Mutational analysis of a nanobody designed against a bacterial DUF1841 protein

The target was a bacterial DUF1841 domain-containing protein, and the sequence used may represent a single domain of it.

Target sequence: MKVNENLRNAIFEVIDNQINANDPVETAITLKRLMDEGYSEFEAKQFIGQALAVELFYVMKKKVPFNEARYIKNLKNLPKEPAET

Starting nanobody (VHH, 126 residues): QVQLVESGGGLVQPGGSLRLSCAASGFTTGDGYDINMGWFRQAPGQGLEAVAAISEDEDDDYYADSVKGRFTISRDNSKNTLYLQMNSLRAEDTAVYYCAAALISPGDGSPKKFYWGQGTLVTVSS

The two are predicted to dock like this:
């Protein structure tokens, strides 16, 4: 999924807010896991951002709420490309 | 290139009203894609919330439960402008509001591109 710079910046802010609130807890767990696997913090946030972007896309395309269960599933599978189903 | 520029944010008392505008430029309607537009918001230290979205033909819209009955999304395709009328504002509506646009392909169901403005701050405080 291609995003412009404003969307990437907004996504990184959302990720930071999730980590600071520890909600969902899976975001901080995933960030630490990806960094332990050898990714930089920036790279790990880019991977997490791909999972978040799937949910933002579905809100705009399907006019449906953010699907937290799918988001968490995709977080656990990173760096594998997020599933859209 | 596509640009989205939000305006109309500011400081307002609880129960007040604001109208946000989003001027869109740099994309061409009629290329076989629908251009859906919407508003997202983010309060300091909070997650991103989808507020409202509207289809290009204006027949299909979405509102978050938290804003139903108080906010109205609309668009003027002749001016390429998206609006959000916010009434009965509450302190919890305080956030940066972002305009977003998605080009939707009917064939594969995925957007080709997803654009996002830089945001406009709305503060609801007595």

The target site comprised the N-terminal loop from Met1 to Asn4, helical residues from Asn6 to Asn17 and from Ala53 to Lys61, and loop residues Lys63 to Pro65 and Glu84. Numbering ran sequentially along each chain, without an antibody scheme. No measurements were involved; every structure and every effect on binding was predicted. Each candidate was made from the best design so far, termed the working design, and compared with it.

The first candidate combined N36L in CDR1 with Y62E in CDR2. The starting nanobody had no reliable placement on the target, so neither original residue had assignable contacts. The predicted change in binding was a decrease, and the pair was dropped. The candidate could not be placed reliably either, which left the result without a structural explanation.

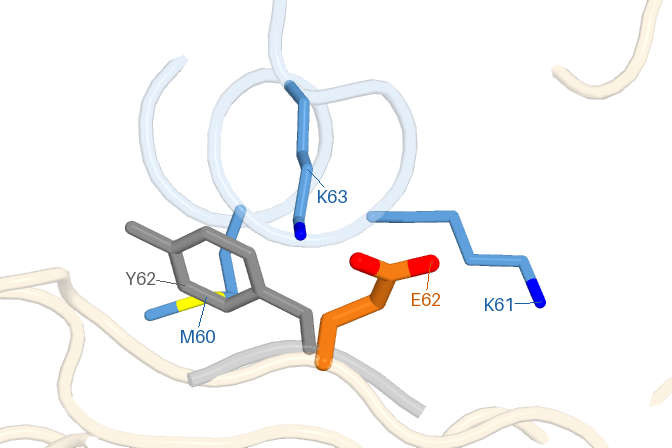
Y62E near target Met60, Lys61 and Lys63, with the old binder overlaid on the new pose (old side chain gray, new orange, target residues blue). Dashes in these pictures mark polar contacts in a single prediction; only those that persist from model to model count as bonds in the text.

F114L shortened a CDR3 side chain whose contacts were likewise unknown. With the starting nanobody as the baseline, it raised predicted affinity greatly and gave the new working design. Leu114 packed against target Leu7 and Leu56 and formed a backbone-to-backbone hydrogen bond with target Lys2. Leucine probably fitted this hydrophobic patch better than an aromatic ring, allowing the two backbones to pair.

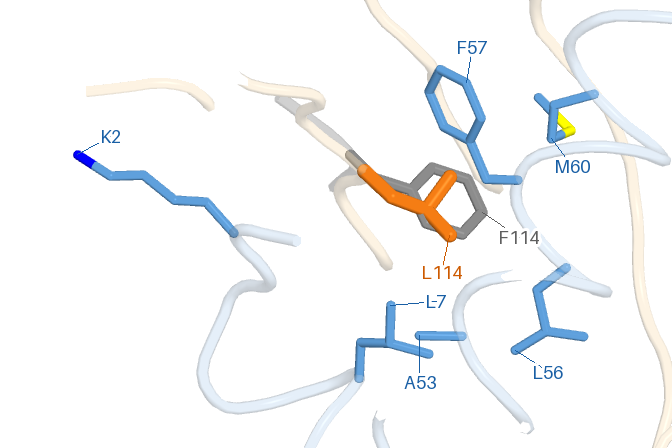
F114L with target Lys2, Leu7, Ala53, Leu56, Phe57 and Met60.

N36G removed a CDR1 side chain that hydrogen-bonded to the backbone of target Met60. Predicted binding by this variant trailed far behind that of the working design, and no dependable complex emerged. Loss of the polar anchor, together with the flexibility of glycine, may have been responsible.

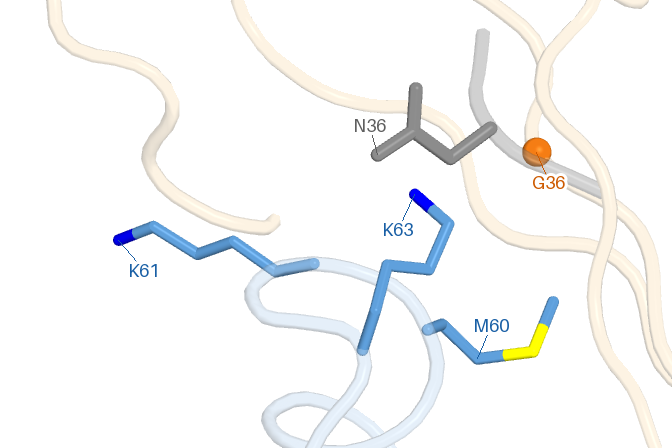
N36G with target Met60, Lys61 and Lys63.

The next candidate paired Y62Q with I104Y. Binder Tyr62 had rested against target Lys63, and Ile104 in CDR3 against target Phe57 and Lys61. The computed effect was a large decrease in binding. Gln62 still met target Lys63, while Tyr104 contacted target Phe57, Met60 and Lys61 and hydrogen-bonded to the backbones of Phe57 and Lys61. Elsewhere, binder Lys112 lost its contact with target Met1 and its backbone bond to target Lys2. A looser hold on the N-terminus may have outweighed the gains, although neither mutation was tested alone.

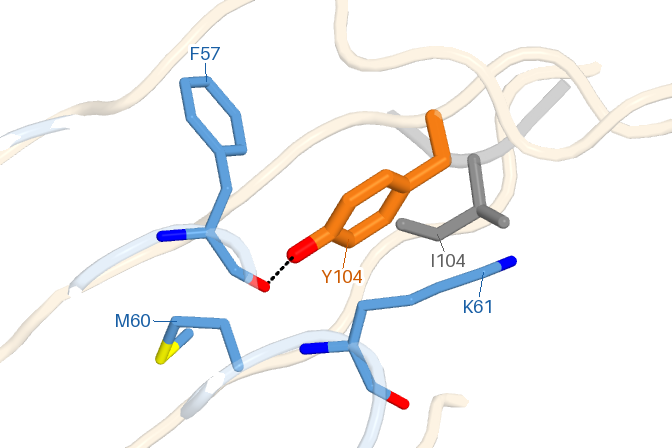
I104Y with target Phe57, Met60 and Lys61.

K113Y replaced a CDR3 lysine that only grazed target Lys2 and Phe57. Relative to the working design, it lowered predicted affinity. Tyr113 packed against target Lys2, but contacts with target Met1 and Phe57 passed from binder Lys112 to Pro111, and binder Asp60 lost its packing with target Lys63. The ring appeared to shift the loop into a less favorable position.

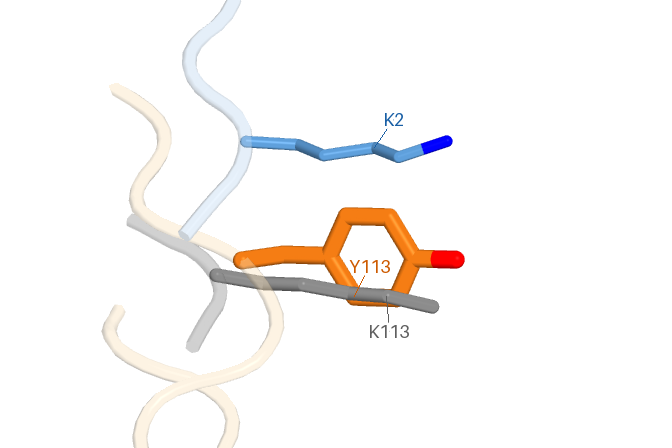
K113Y with target Lys2.

Y62E was then combined with K112Y. Binder Tyr62 had contacted target Lys63, while Lys112 in CDR3 lay against target Met1, Phe57 and Glu84, forming a salt bridge with the last and a backbone bond with target Lys2. Modelled binding fell far short of the working design's. The candidate had no reliable pose, and the loss could not be divided between the mutations.

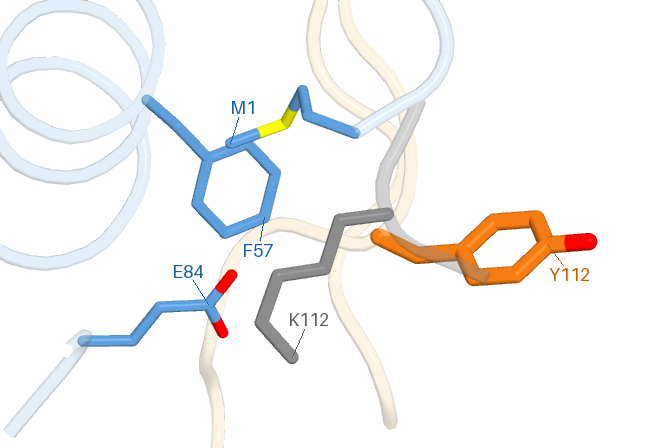
K112Y overlaid on the earlier design's pose, with target Met1, Phe57 and Glu84.

S55I and Y62I altered two CDR2 residues beside target Lys63, which Ser55 had brushed and Tyr62 had contacted more fully. The predicted change was a large drop in binding, with no trustworthy placement. Branched hydrophobic side chains may have suited the surroundings of this charged residue poorly.

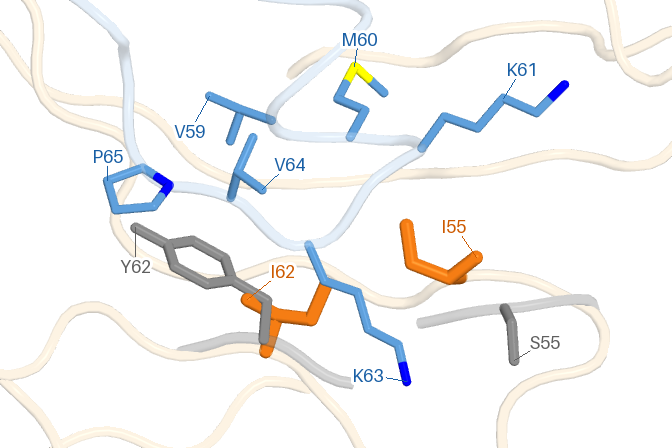
Y62I and S55I with target Val59, Met60, Lys61 and Lys63 to Pro65.

A102I enlarged a CDR3 residue seated against target Phe57 and Met60. Against the working design, it sharply reduced expected affinity, and the binding mode became uncertain. The alanine methyl group probably filled the available room, so that even a hydrophobic addition obstructed the approach to the helix.

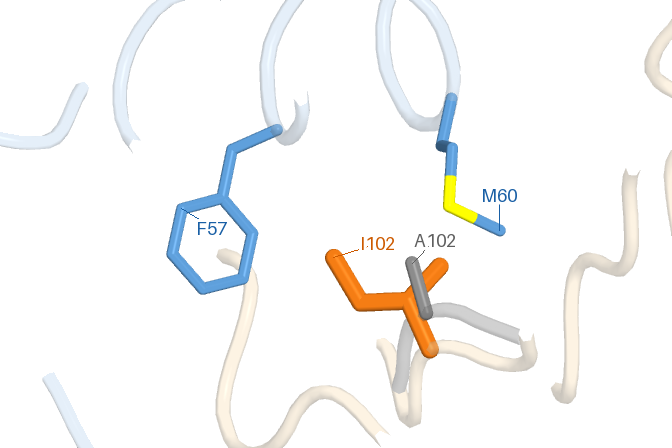
A102I with target Phe57 and Met60.

A53F and S55F put two aromatic rings into CDR2, where Ala53 had lightly touched target Val59, Met60 and Lys63, and Ser55 only Lys63. Predicted binding was far weaker than that of the working design. Phe53 packed against target Met60 and Phe55 against target Lys61 and Lys63, but binder Ala50 lost target Val59 and binder Asp60 lost its packing and salt bridge with Lys63. The added bulk seemed to displace neighboring interactions.

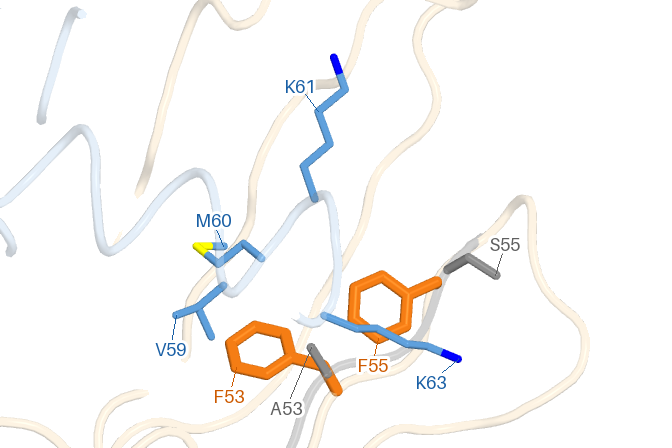
S55F and A53F with target Val59, Met60, Lys61 and Lys63.

L103I and I104T changed adjacent CDR3 residues. Leu103 had made marginal contact with target Phe57, and Ile104 had packed against target Phe57 and Lys61. The computed change in binding was an increase, and both mutations joined F114L in the working design. Ile103 and Thr104 touched those same partners only lightly. However, binder Asp34 gained a salt bridge with target Lys61, and binder Asn36 exchanged its bond to the target Met60 backbone for packing against Met60 and a hydrogen bond to target Lys63. Binder Asp60 lost its salt bridge to Lys63, and binder Phe40 its contact with target Val59. The smaller threonine may have let CDR1 reach the lysines, but its contribution was not separated from that of Ile103.

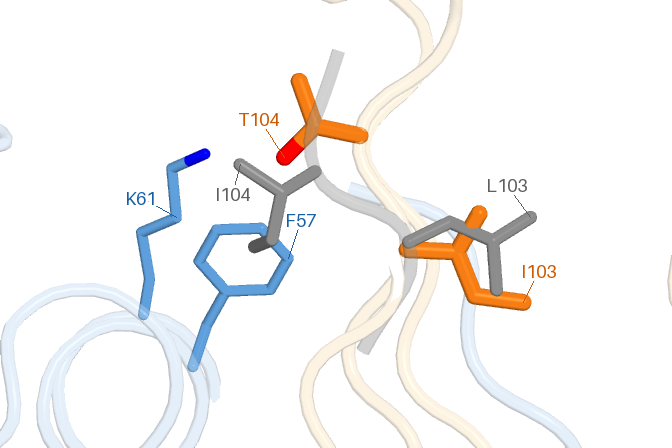
I104T and L103I with target Phe57 and Lys61.

K112I removed the charge from a residue that packed against target Met1 and Phe57, paired with the target Lys2 backbone and formed a salt bridge with target Glu84. With the updated working design as the baseline, predicted affinity stayed about level, and the mutation was not adopted. Ile112 kept the packing and backbone bond, suggesting that the salt bridge was dispensable or was offset by contact shifts elsewhere.

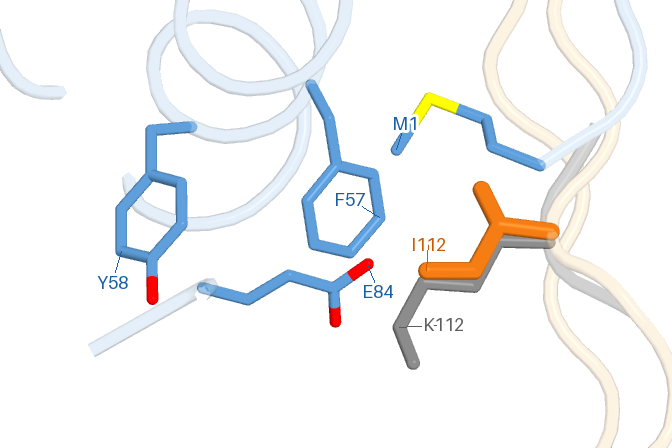
K112I with target Met1, Phe57, Tyr58 and Glu84.

A102R placed a long, charged side chain where alanine met target Phe57 and Met60. Modelled binding by the variant lagged far behind the working design's, and no credible pose was found. As with isoleucine, crowding was a likely cause, perhaps compounded by a charge against a hydrophobic surface.

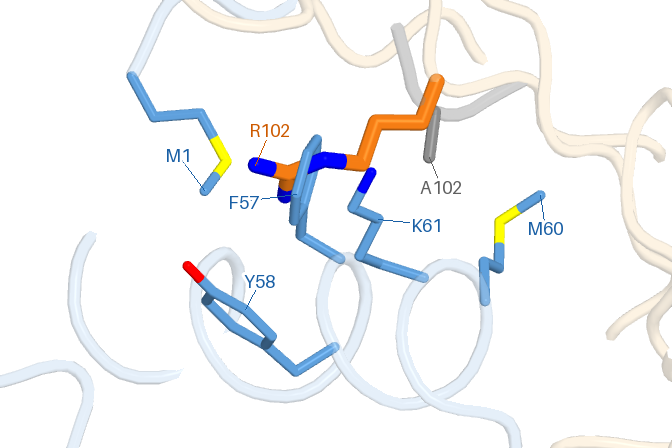
A102R overlaid on the earlier design's pose, with target Met1, Phe57, Tyr58, Met60 and Lys61.

Y62D was tested with A102Y. Binder Tyr62 now lay against target Val59 and Lys63, and Ala102 against target Phe57 and Met60. The predicted result was a large loss of binding, with contacts left undetermined. This agreed with a size limit at binder position 102, although removal of the Tyr62 ring could also have contributed.

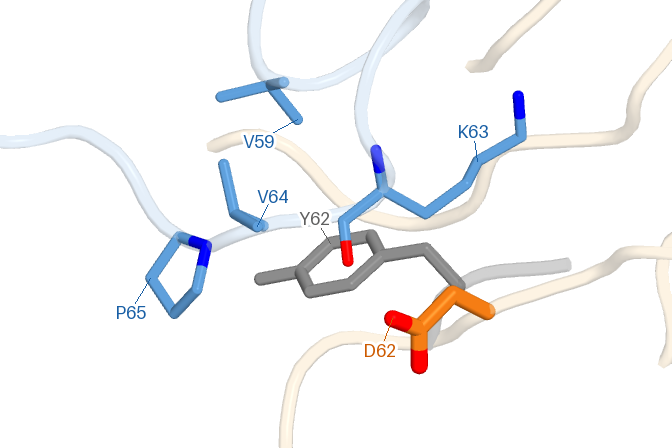
Y62D overlaid on the earlier design's pose, with target Val59, Lys63, Val64 and Pro65.

N36M and K112F made two polar residues hydrophobic. Asn36 had contacted target Met60 and hydrogen-bonded to target Lys63, while Lys112 engaged target Met1, Lys2, Phe57 and Glu84. Compared with the working design, the pair greatly lowered computed affinity, and the nanobody could not be positioned with confidence. Loss of the Asn36 amide was a plausible cause given N36G, but the ring at position 112 could not be excluded.

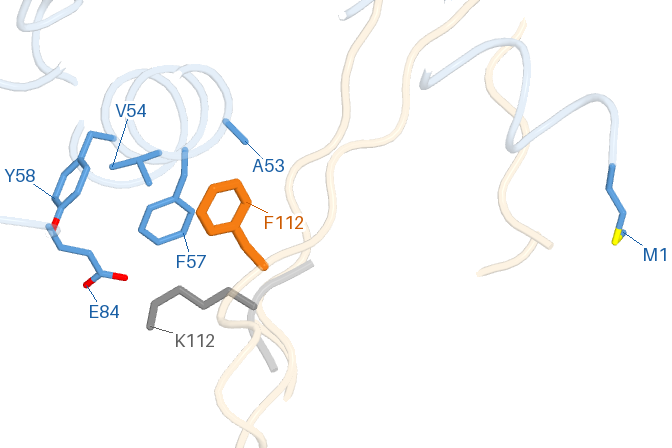
K112F with target Met1, Ala53, Val54, Phe57, Tyr58 and Glu84.

Y62N and Y115R replaced two tyrosines, the first lying against target Val59 and Lys63 and the second, in CDR3, against target Asn4. Expected binding fell far below that of the working design. Lost aromatic packing at either position may have mattered, but there was no reliable structure to show it.

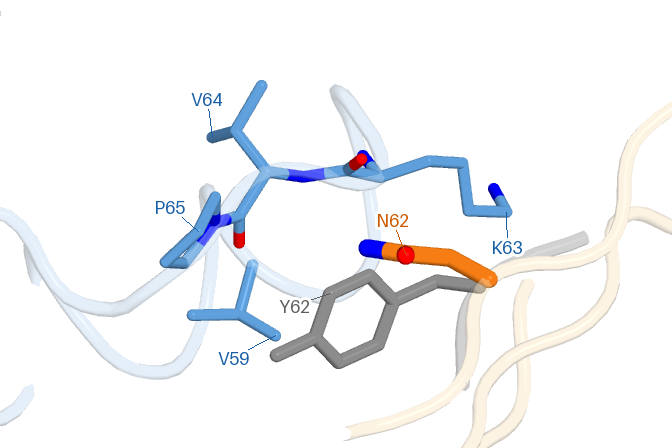
Y62N overlaid on the earlier design's pose, with target Val59, Lys63, Val64 and Pro65.

I54D was combined with K112M. Ile54 in CDR2 had scarcely reached target Lys63, whereas Lys112 contacted target Met1, Lys2, Phe57 and Glu84. The predicted change in binding was a large decrease. Asp54 formed a backbone hydrogen bond to target Lys63. Met112 still packed against target Met1 and Phe57 but lacked the salt bridge and the backbone bond, and binder Leu114 lost target Leu56. Since K112I had kept the backbone bond and was tolerated, its loss may have counted here, as may the new charge in CDR2.

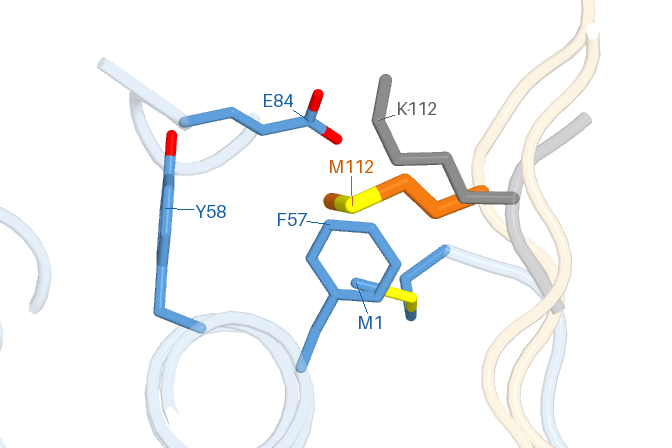
K112M with target Met1, Phe57, Tyr58 and Glu84.

L114Y changed the leucine that packed against target Leu7, Leu56 and Phe57 and paired with the target Lys2 backbone. Taking the working design as the baseline, it cut predicted affinity steeply and left no dependable pose. Phenylalanine had also given none, which suggested that this patch accommodated aromatic rings poorly.

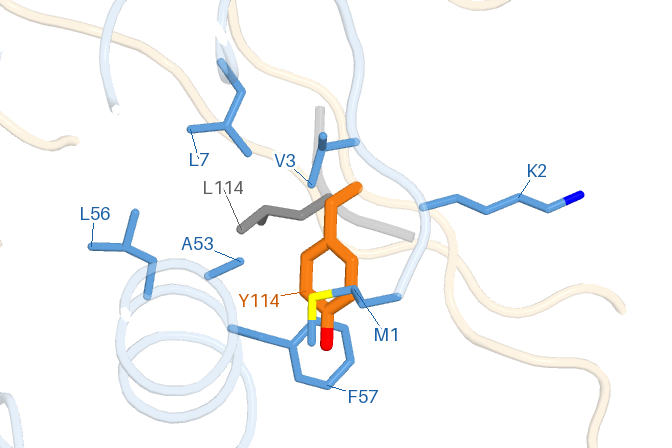
L114Y overlaid on the earlier design's pose, with target residues including Lys2, Leu7, Leu56 and Phe57.

The best design overall carried L103I, I104T and F114L. Its predicted binding far surpassed that of the starting nanobody, and its interface was modelled with moderate confidence.

Final sequence: QVQLVESGGGLVQPGGSLRLSCAASGFTTGDGYDINMGWFRQAPGQGLEAVAAISEDEDDDYYADSVKGRFTISRDNSKNTLYLQMNSLRAEDTAVYYCAAAITSPGDGSPKKLYWGQGTLVTVSS

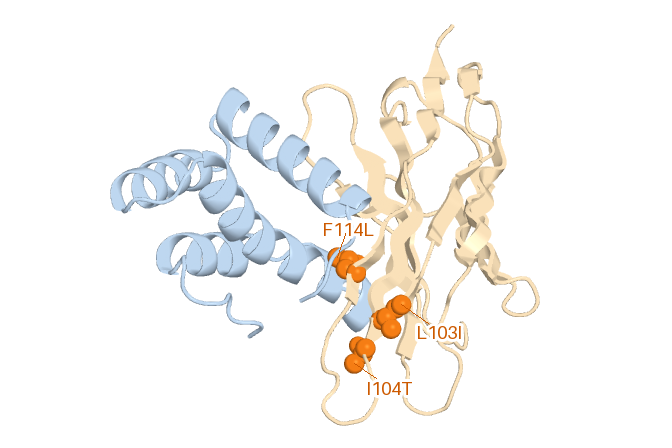
The whole final complex, with the target pale blue, the binder pale orange and the side chains that differ from the start as orange spheres.

The predictions favored a binder that paired its CDR3 backbone with target Lys2, through positions 112 and 114, and covered the hydrophobic helical surface with closely fitting side chains. The clearest preferences were leucine at binder position 114, against target Leu7, Leu56 and Phe57, and alanine at 102, against target Phe57 and Met60. Position 112 accepted lysine or isoleucine. Framework Phe40, Leu48 and Trp116 extended the hydrophobic contact but were never varied. Around target Lys61 and Lys63, the favored arrangement had polar partners in binder Asp34 and Asn36, and it appeared when Ile103 and Thr104 were introduced together. Keeping binder Tyr62 also seemed preferable, although it was only ever replaced alongside another mutation. The predictions disfavored larger residues at binder position 102, aromatic rings at 114, tyrosine at 113, glycine at 36 and paired bulky substitutions in CDR2, even where a new side chain made additional contacts of its own.